# Tuning a minibinder against an archaeal cobalt chelatase

The target is a cobalt chelatase from Archaea.

Target sequence: MIPKVTICNGCCCGRIEIGNKPVPLDELKRAWVEQDLQGAVKLSSTYCLGPCSMNNVALLTIEGKRVWLGKLDDKIHYDAIVEWGVKISQNPDDSDLPDILKPLRFVPN

Starting binder: SIIIIKIIIIILKIIQEIIEKKIDIVIKLLEESEDPEDRIILEAIMEELHHFHIFLFELIDDFEDEEEEQ

Predicted complex (target, then binder):
Amino acid sequence: MIPKVTICNGCCCGRIEIGNKPVPLDELKRAWVEQDLQGAVKLSSTYCLGPCSMNNVALLTIEGKRVWLGKLDDKIHYDAIVEWGVKISQNPDDSDLPDILKPLRFVPN
Amino acid sequence: SIIIIKIIIIILKIIQEIIEKKIDIVIKLLEESEDPEDRIILEAIMEELHHFHIFLFELIDDFEDEEEEQ
Repeated sequence: MIPKVTICNGCCCGRIEIGNKPVPLDELKRAWVEQDLQGAVKLSSTYCLGPCSMNNVALLTIEGKRVWLGKLDDKIHYDAIVEWGVKISQNPDDSDLPDILKPLRFVPN
Repeated sequence: SIIIIKIIIIILKIIQEIIEKKIDIVIKLLEESEDPEDRIILEAIMEELHHFHIFLFELIDDFEDEEEEQ
């Protein structure tokens, strides 16, 4: 099984009409191509991933382990997800989370 | 067999779509509700819908991984 990044976009994530931050899904797709990640790390999106209070949400999956990230509200957070993808693509055994993302980790109820 | 796995994935995705429509309804009710007690109930319902959606997402993901291994 290859590592996966799942981006929430639709439910509460990306709903700028209610004050939530946009989800840069097109930018992430471009980064996946630019970094040649498509064969090493799967990028997917889904309508809903978690509680609305934690929007915007993403899920990182590696070897059946799940890392839930919430409050993704800045480009630097998504850049760090790309950084994680690049690191895993080069060394799958080194799955450490970039420091900027560590405080965004949460446990869904 | 791979045909059975494909049928399961289709069924699970249909159920997932139904749950997503229910989430949309609860979101709309939360946007319209100002009564704190109603909001507490709606948020509890939303939490359970999110739990089920995550369960379906993970289950579909597991079956899609098995399909690729076939």

All structures and binding effects here are computed, not measured.

## D24H and E58Q

Is the predicted effect of these binder substitutions on affinity positive, negative, or null?

Result: Essentially null. Each helix loses an acidic side chain, but neither the starting binder nor the mutant can be placed reliably on the target. The starting binder remains the parent, the design on which new mutants are built.

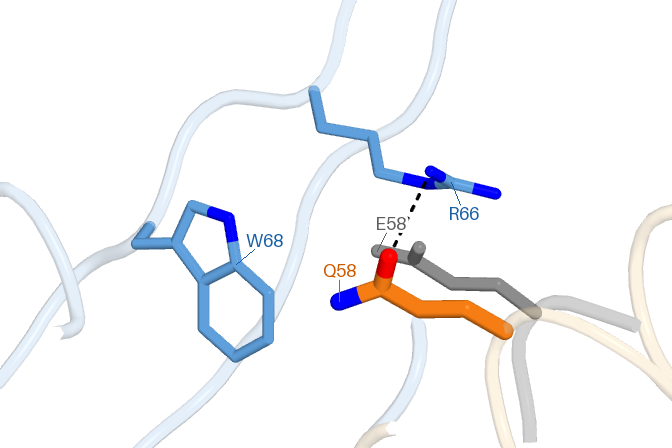
E58Q near target R66 and W68, with the old side chain gray, the new one orange and target residues blue. These views use one predicted model apiece and draw its polar contacts as dashes; the description keeps to bonds found in a majority of the models.

## E20W and F57Y

Is this mutant predicted to strengthen or weaken binding?

Result: Neither; predicted binding stays about the same. A large aromatic on helix 1 and an extra hydroxyl on helix 2 leave the binding mode unresolved, and neither is kept.

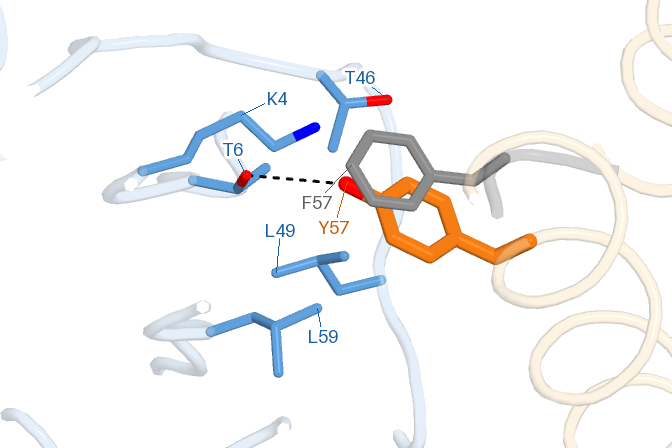
F57Y with target K4, T6, T46, L49 and L59.

## E20R, H50A and E58P

How would these substitutions change engagement with the target?

Result: They greatly strengthen predicted engagement. A defined interface appears, with R20 on helix 1 against target Y47, and A50 and P58 on helix 2 against target G50 and R66, respectively. A small alanine may let the helix approach the target's loop, and removing two glutamates may help too, but the contributions cannot be separated. This mutant becomes the parent.

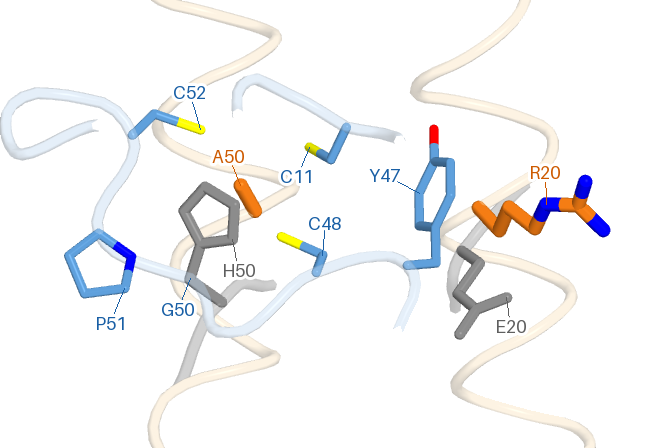
H50A and E20R with target C11, Y47, C48, G50, P51 and C52.

## E47M

Is the expected effect of E47M on affinity positive, negative, or null?

Result: Strongly negative. Binder E47, on helix 2, only grazes target C52, yet with methionine the complex becomes uncertain. So slight a contact does not explain the loss. The parent stays.

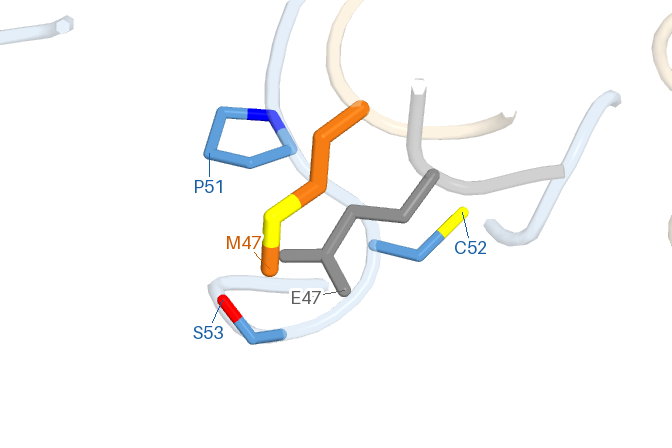
E47M beside target P51, C52 and S53.

## R20Q, D65Y and E69N

Should we expect stronger or weaker binding from this trio?

Result: Much weaker predicted binding. In the parent, R20 lies against target Y47, while D65 and, marginally, E69 meet target M1 from the end of helix 2. With all three charges removed, the binder has no dependable placement, though no single substitution can be blamed. None is kept.

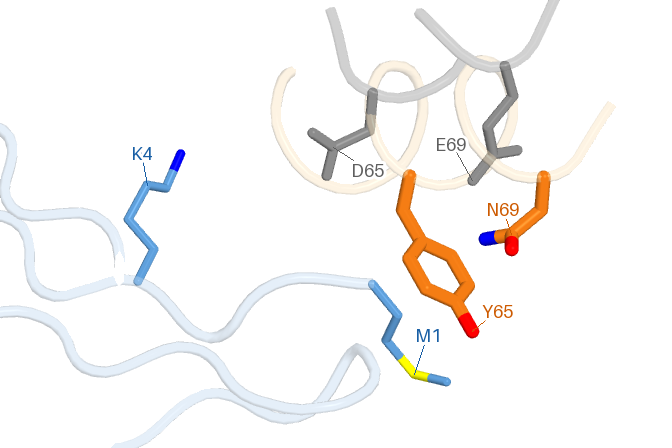
D65Y and E69N with target M1 and K4.

## D24F and E47L

What would this pair do to engagement?

Result: It weakens modelled engagement. Binder D24 forms a salt bridge with target R15 and a hydrogen bond to target Y47; phenylalanine can make neither and finds no lasting partner. L47 settles against target C52, and binder R20 and H53 gain hydrogen bonds to target Y47, but these gains apparently fall short. The parent is retained.

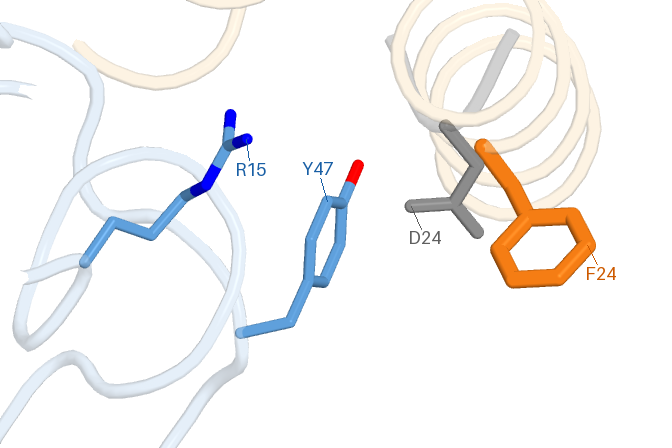
D24F with target R15 and Y47.

## F57M

Does F57M have a positive, negative, or null effect on computed affinity?

Result: Sharply negative. Binder F57, on helix 2, nestles among target T6, T46, L49 and L59. With methionine, no convincing complex forms, suggesting that a flexible chain cannot replace the broad ring on this largely nonpolar patch. F57 stays.

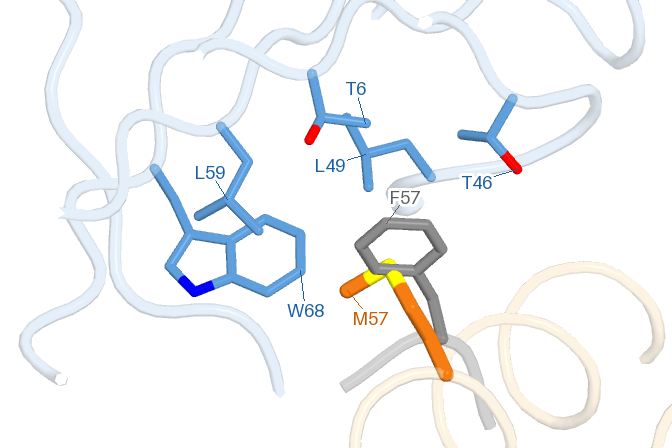
F57M among target T6, T46, L49, L59 and W68.

## D24H, M46G and E69D

Is this combination predicted to strengthen or weaken binding?

Result: Predicted to weaken it greatly. The parent's D24 pairs with target R15 and Y47, its M46 rests on target C12, and its E69 brushes target M1. The mutant's position is uncertain. Glycine removes a nonpolar side chain and may loosen helix 2, but losing the salt bridge could also matter. The parent stands.

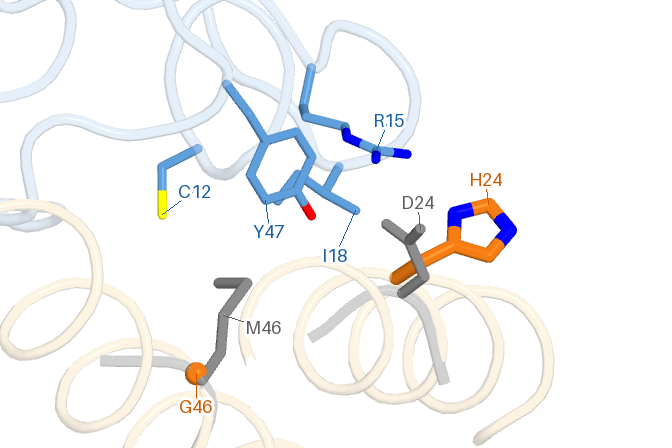
D24H and M46G, overlaid on the parent's pose, with target C12, R15, I18 and Y47.

## H53F

How would H53F alter engagement?

Result: It greatly weakens predicted engagement. Binder H53, on helix 2, touches target C48 and L49, whereas phenylalanine shifts to Y47 and C48. Despite some new packing elsewhere, binder I54 loses its backbone hydrogen bond with target L49, and binder P58 leaves target R66. The nonpolar ring seems to seat the helix differently, and it is not kept.

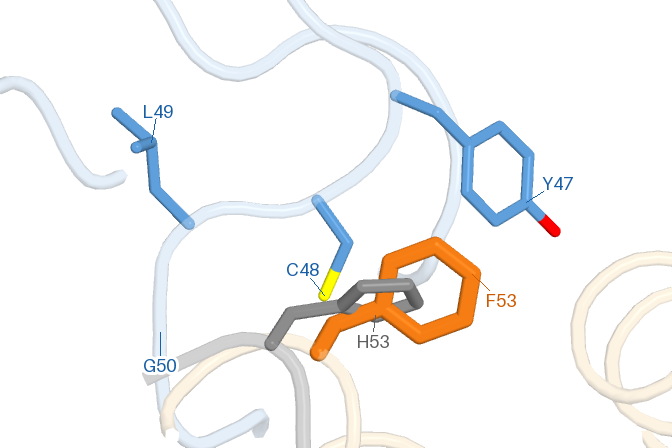
H53F beside target Y47, C48, L49 and G50.

## F57L

Is the modelled effect of F57L on affinity positive, negative, or null?

Result: Strongly negative. Leucine replaces the ring that covers target T6, T46, L49 and L59, and the binder no longer docks reliably. As with methionine, hydrophobicity alone appears insufficient. The parent is unchanged.

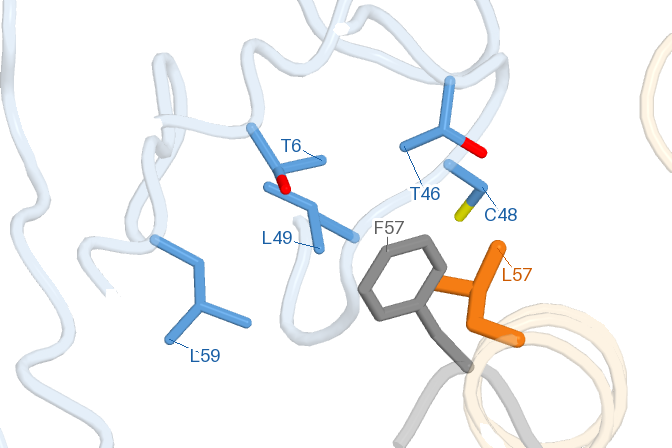
F57L with target T6, T46, C48, L49 and L59.

## F57H

Is F57H expected to tighten or loosen binding?

Result: Expected to loosen it greatly. Histidine still reaches target T46 and L49 but misses T6 and L59, and binder D61 loses its salt bridge to target R66. This ring is probably too small and polar for the patch, so the parent keeps phenylalanine.

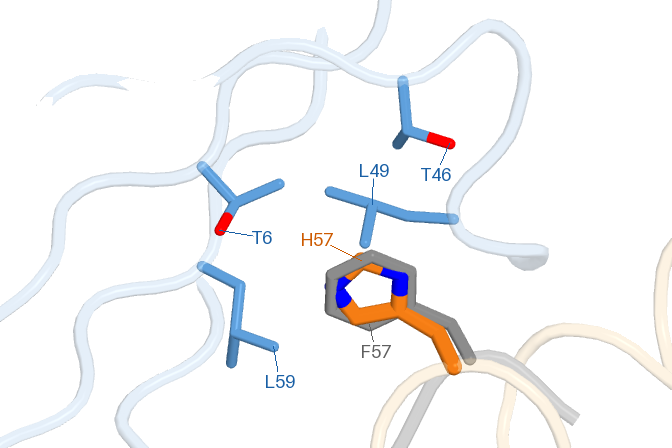
F57H with target T6, T46, L49 and L59.

## D61Q

How would engagement respond to D61Q?

Result: Predicted engagement strengthens. Binder D61, on helix 2, forms salt bridges with target K4 and R66. Glutamine instead lies against target K4 and T61 and hydrogen-bonds to T61 and R66, while the backbone of binder P58 gains a hydrogen bond to target R66. A longer side chain that both donates and accepts hydrogen bonds may suit these strands better than a charge. D61Q joins the parent.

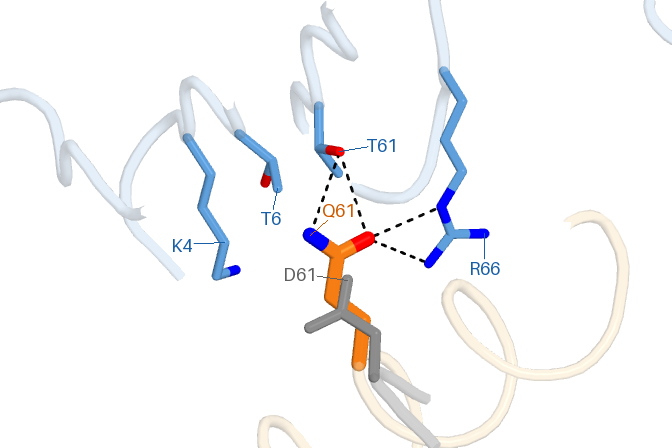
D61Q with target K4, T6, T61 and R66.

## S33T and H53Y

Is this pair's predicted effect on affinity positive, negative, or null?

Result: Strongly negative. Binder S33 sits in a loop with no consistent target contact, while H53 meets target C48 and L49. The mutant has no clear binding mode. The bulkier tyrosine is the likelier cause, though it is not tested alone. Both substitutions are dropped.

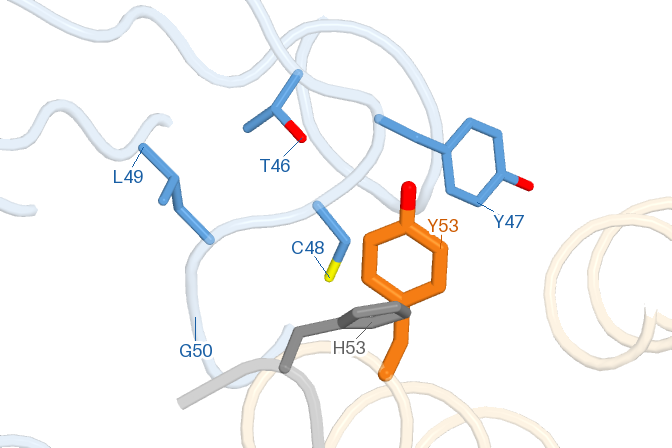
H53Y beside target T46, Y47, C48, L49 and G50.

## I18T and H53Y

Is this mutant predicted to bind more or less strongly?

Result: Far less strongly, by prediction. Binder I18, on helix 1, has no regular partner on the target, and the complex is again unresolved. Suspicion falls on the shared H53Y, next to target C48 and L49, although threonine could also unsettle the binder's fold. The parent carries on.

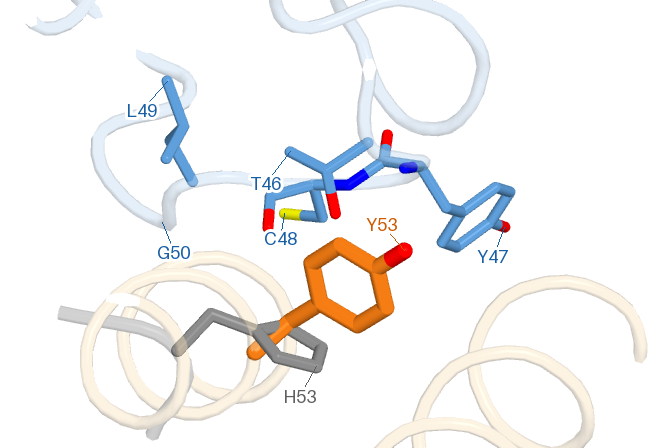
H53Y, overlaid on the parent's pose, with target T46 through G50.

## I27Y and H51A

How would these two substitutions affect engagement?

Result: They strengthen computed engagement. On helix 1, I27 touches only target R15; tyrosine spans target C11, R15 and I18 and hydrogen-bonds to the C11 backbone. On helix 2, H51A trades contact with target N109 for a faint one with G50. Binder Q61 also loses its packing against target K4. Tyrosine's reach and hydroxyl offer a plausible explanation, but neither substitution is isolated. Both enter the parent.

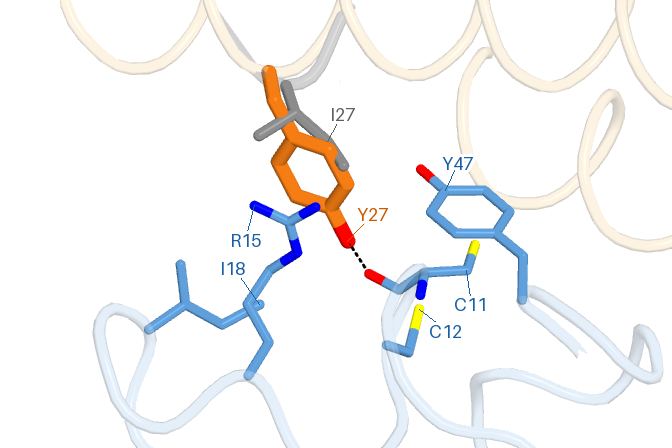
I27Y with target C11, C12, R15, I18 and Y47.

## D24E, H53Y and P58L

Is the computed effect of this trio on affinity positive, negative, or null?

Result: Negative. Binder D24 now only hydrogen-bonds to target Y47; E24 keeps that bond and adds a salt bridge to target R15. Y53 shifts from target L49 toward Y47, and L58 reaches target W68 but lacks proline's backbone hydrogen bond to R66. Binder I54 loses its backbone bond with target L49, while binder Y27 and A50 part from target I18 and G50. These losses may outweigh the additions, and the parent stays.

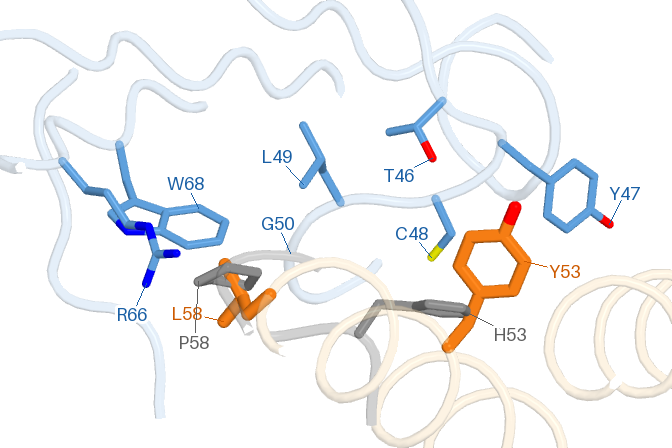
H53Y and P58L with target T46 through G50, R66 and W68.

## D24E and P58L

Are these two alone predicted to strengthen or weaken binding?

Result: Predicted to weaken it greatly. E24 and L58 make the same contacts as in the previous mutant, and binder Y27 and A50 again lose target I18 and G50. Binder H53 leaves target L49 for Y47 and a hydrogen bond to the C48 backbone. The drop is larger without H53Y, so tyrosine appears to soften the damage in this background. The parent is retained.

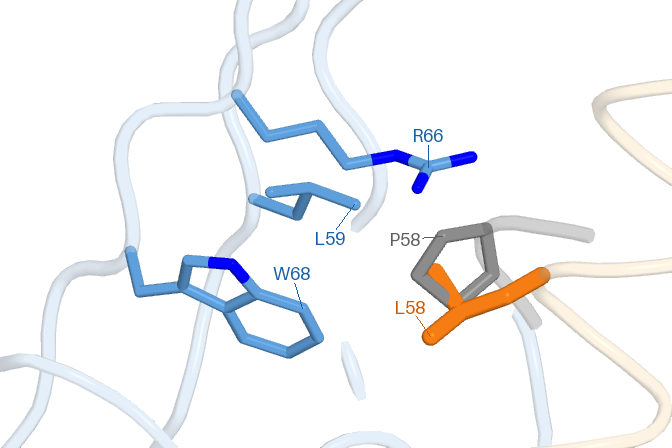
P58L with target L59, R66 and W68.

## The best design

The best design carries E20R, I27Y, H50A, H51A, E58P and D61Q. It is predicted to bind far better than the starting binder, through a confidently modelled interface.

Final binder: SIIIIKIIIIILKIIQEIIRKKIDIVYKLLEESEDPEDRIILEAIMEELAAFHIFLFPLIQDFEDEEEEQ

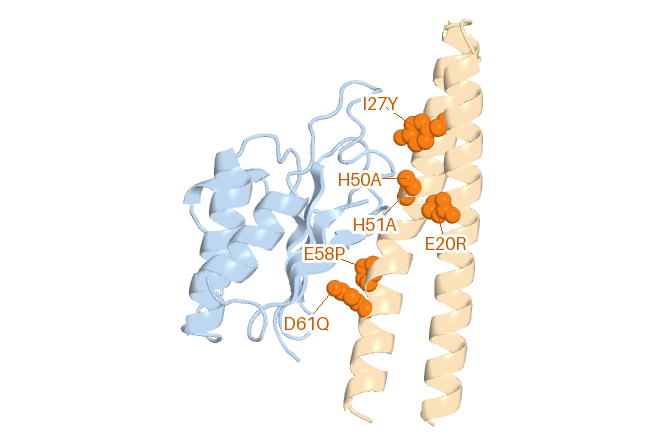
The whole final complex, with the target pale blue, the binder pale orange and side chains that differ from the start as orange spheres.

## What this target wants from a binder

On helix 2, the predictions favor a large, nonpolar ring at position 57, covering target T6, T46, L49 and L59. Nearby, binder M46, a small A50, H53 and I54 follow the target's cysteine-rich loops, with I54 bonding backbone to backbone with target L49. Farther along, P58 and a neutral Q61 hydrogen-bond to target R66, while the acidic D62 and D65 pair with target R66 and K4.

On helix 1, the favored design surrounds target Y47 with a long R20, a nonpolar I23 and a hydrogen-bonding D24, and extends Y27 to the backbone of target C11. Several of these residues arrive in groups or are never varied, so their individual value is uncertain.

The predictions argue against methionine, leucine or histidine at binder position 57, methionine at 47, phenylalanine at 53, and D24E combined with P58L. Tyrosine at 53 appears only in mutants that trail their parent, though its effect seems to depend on its neighbors. New contacts look most useful when they leave helix 2 seated against target L49 and G50.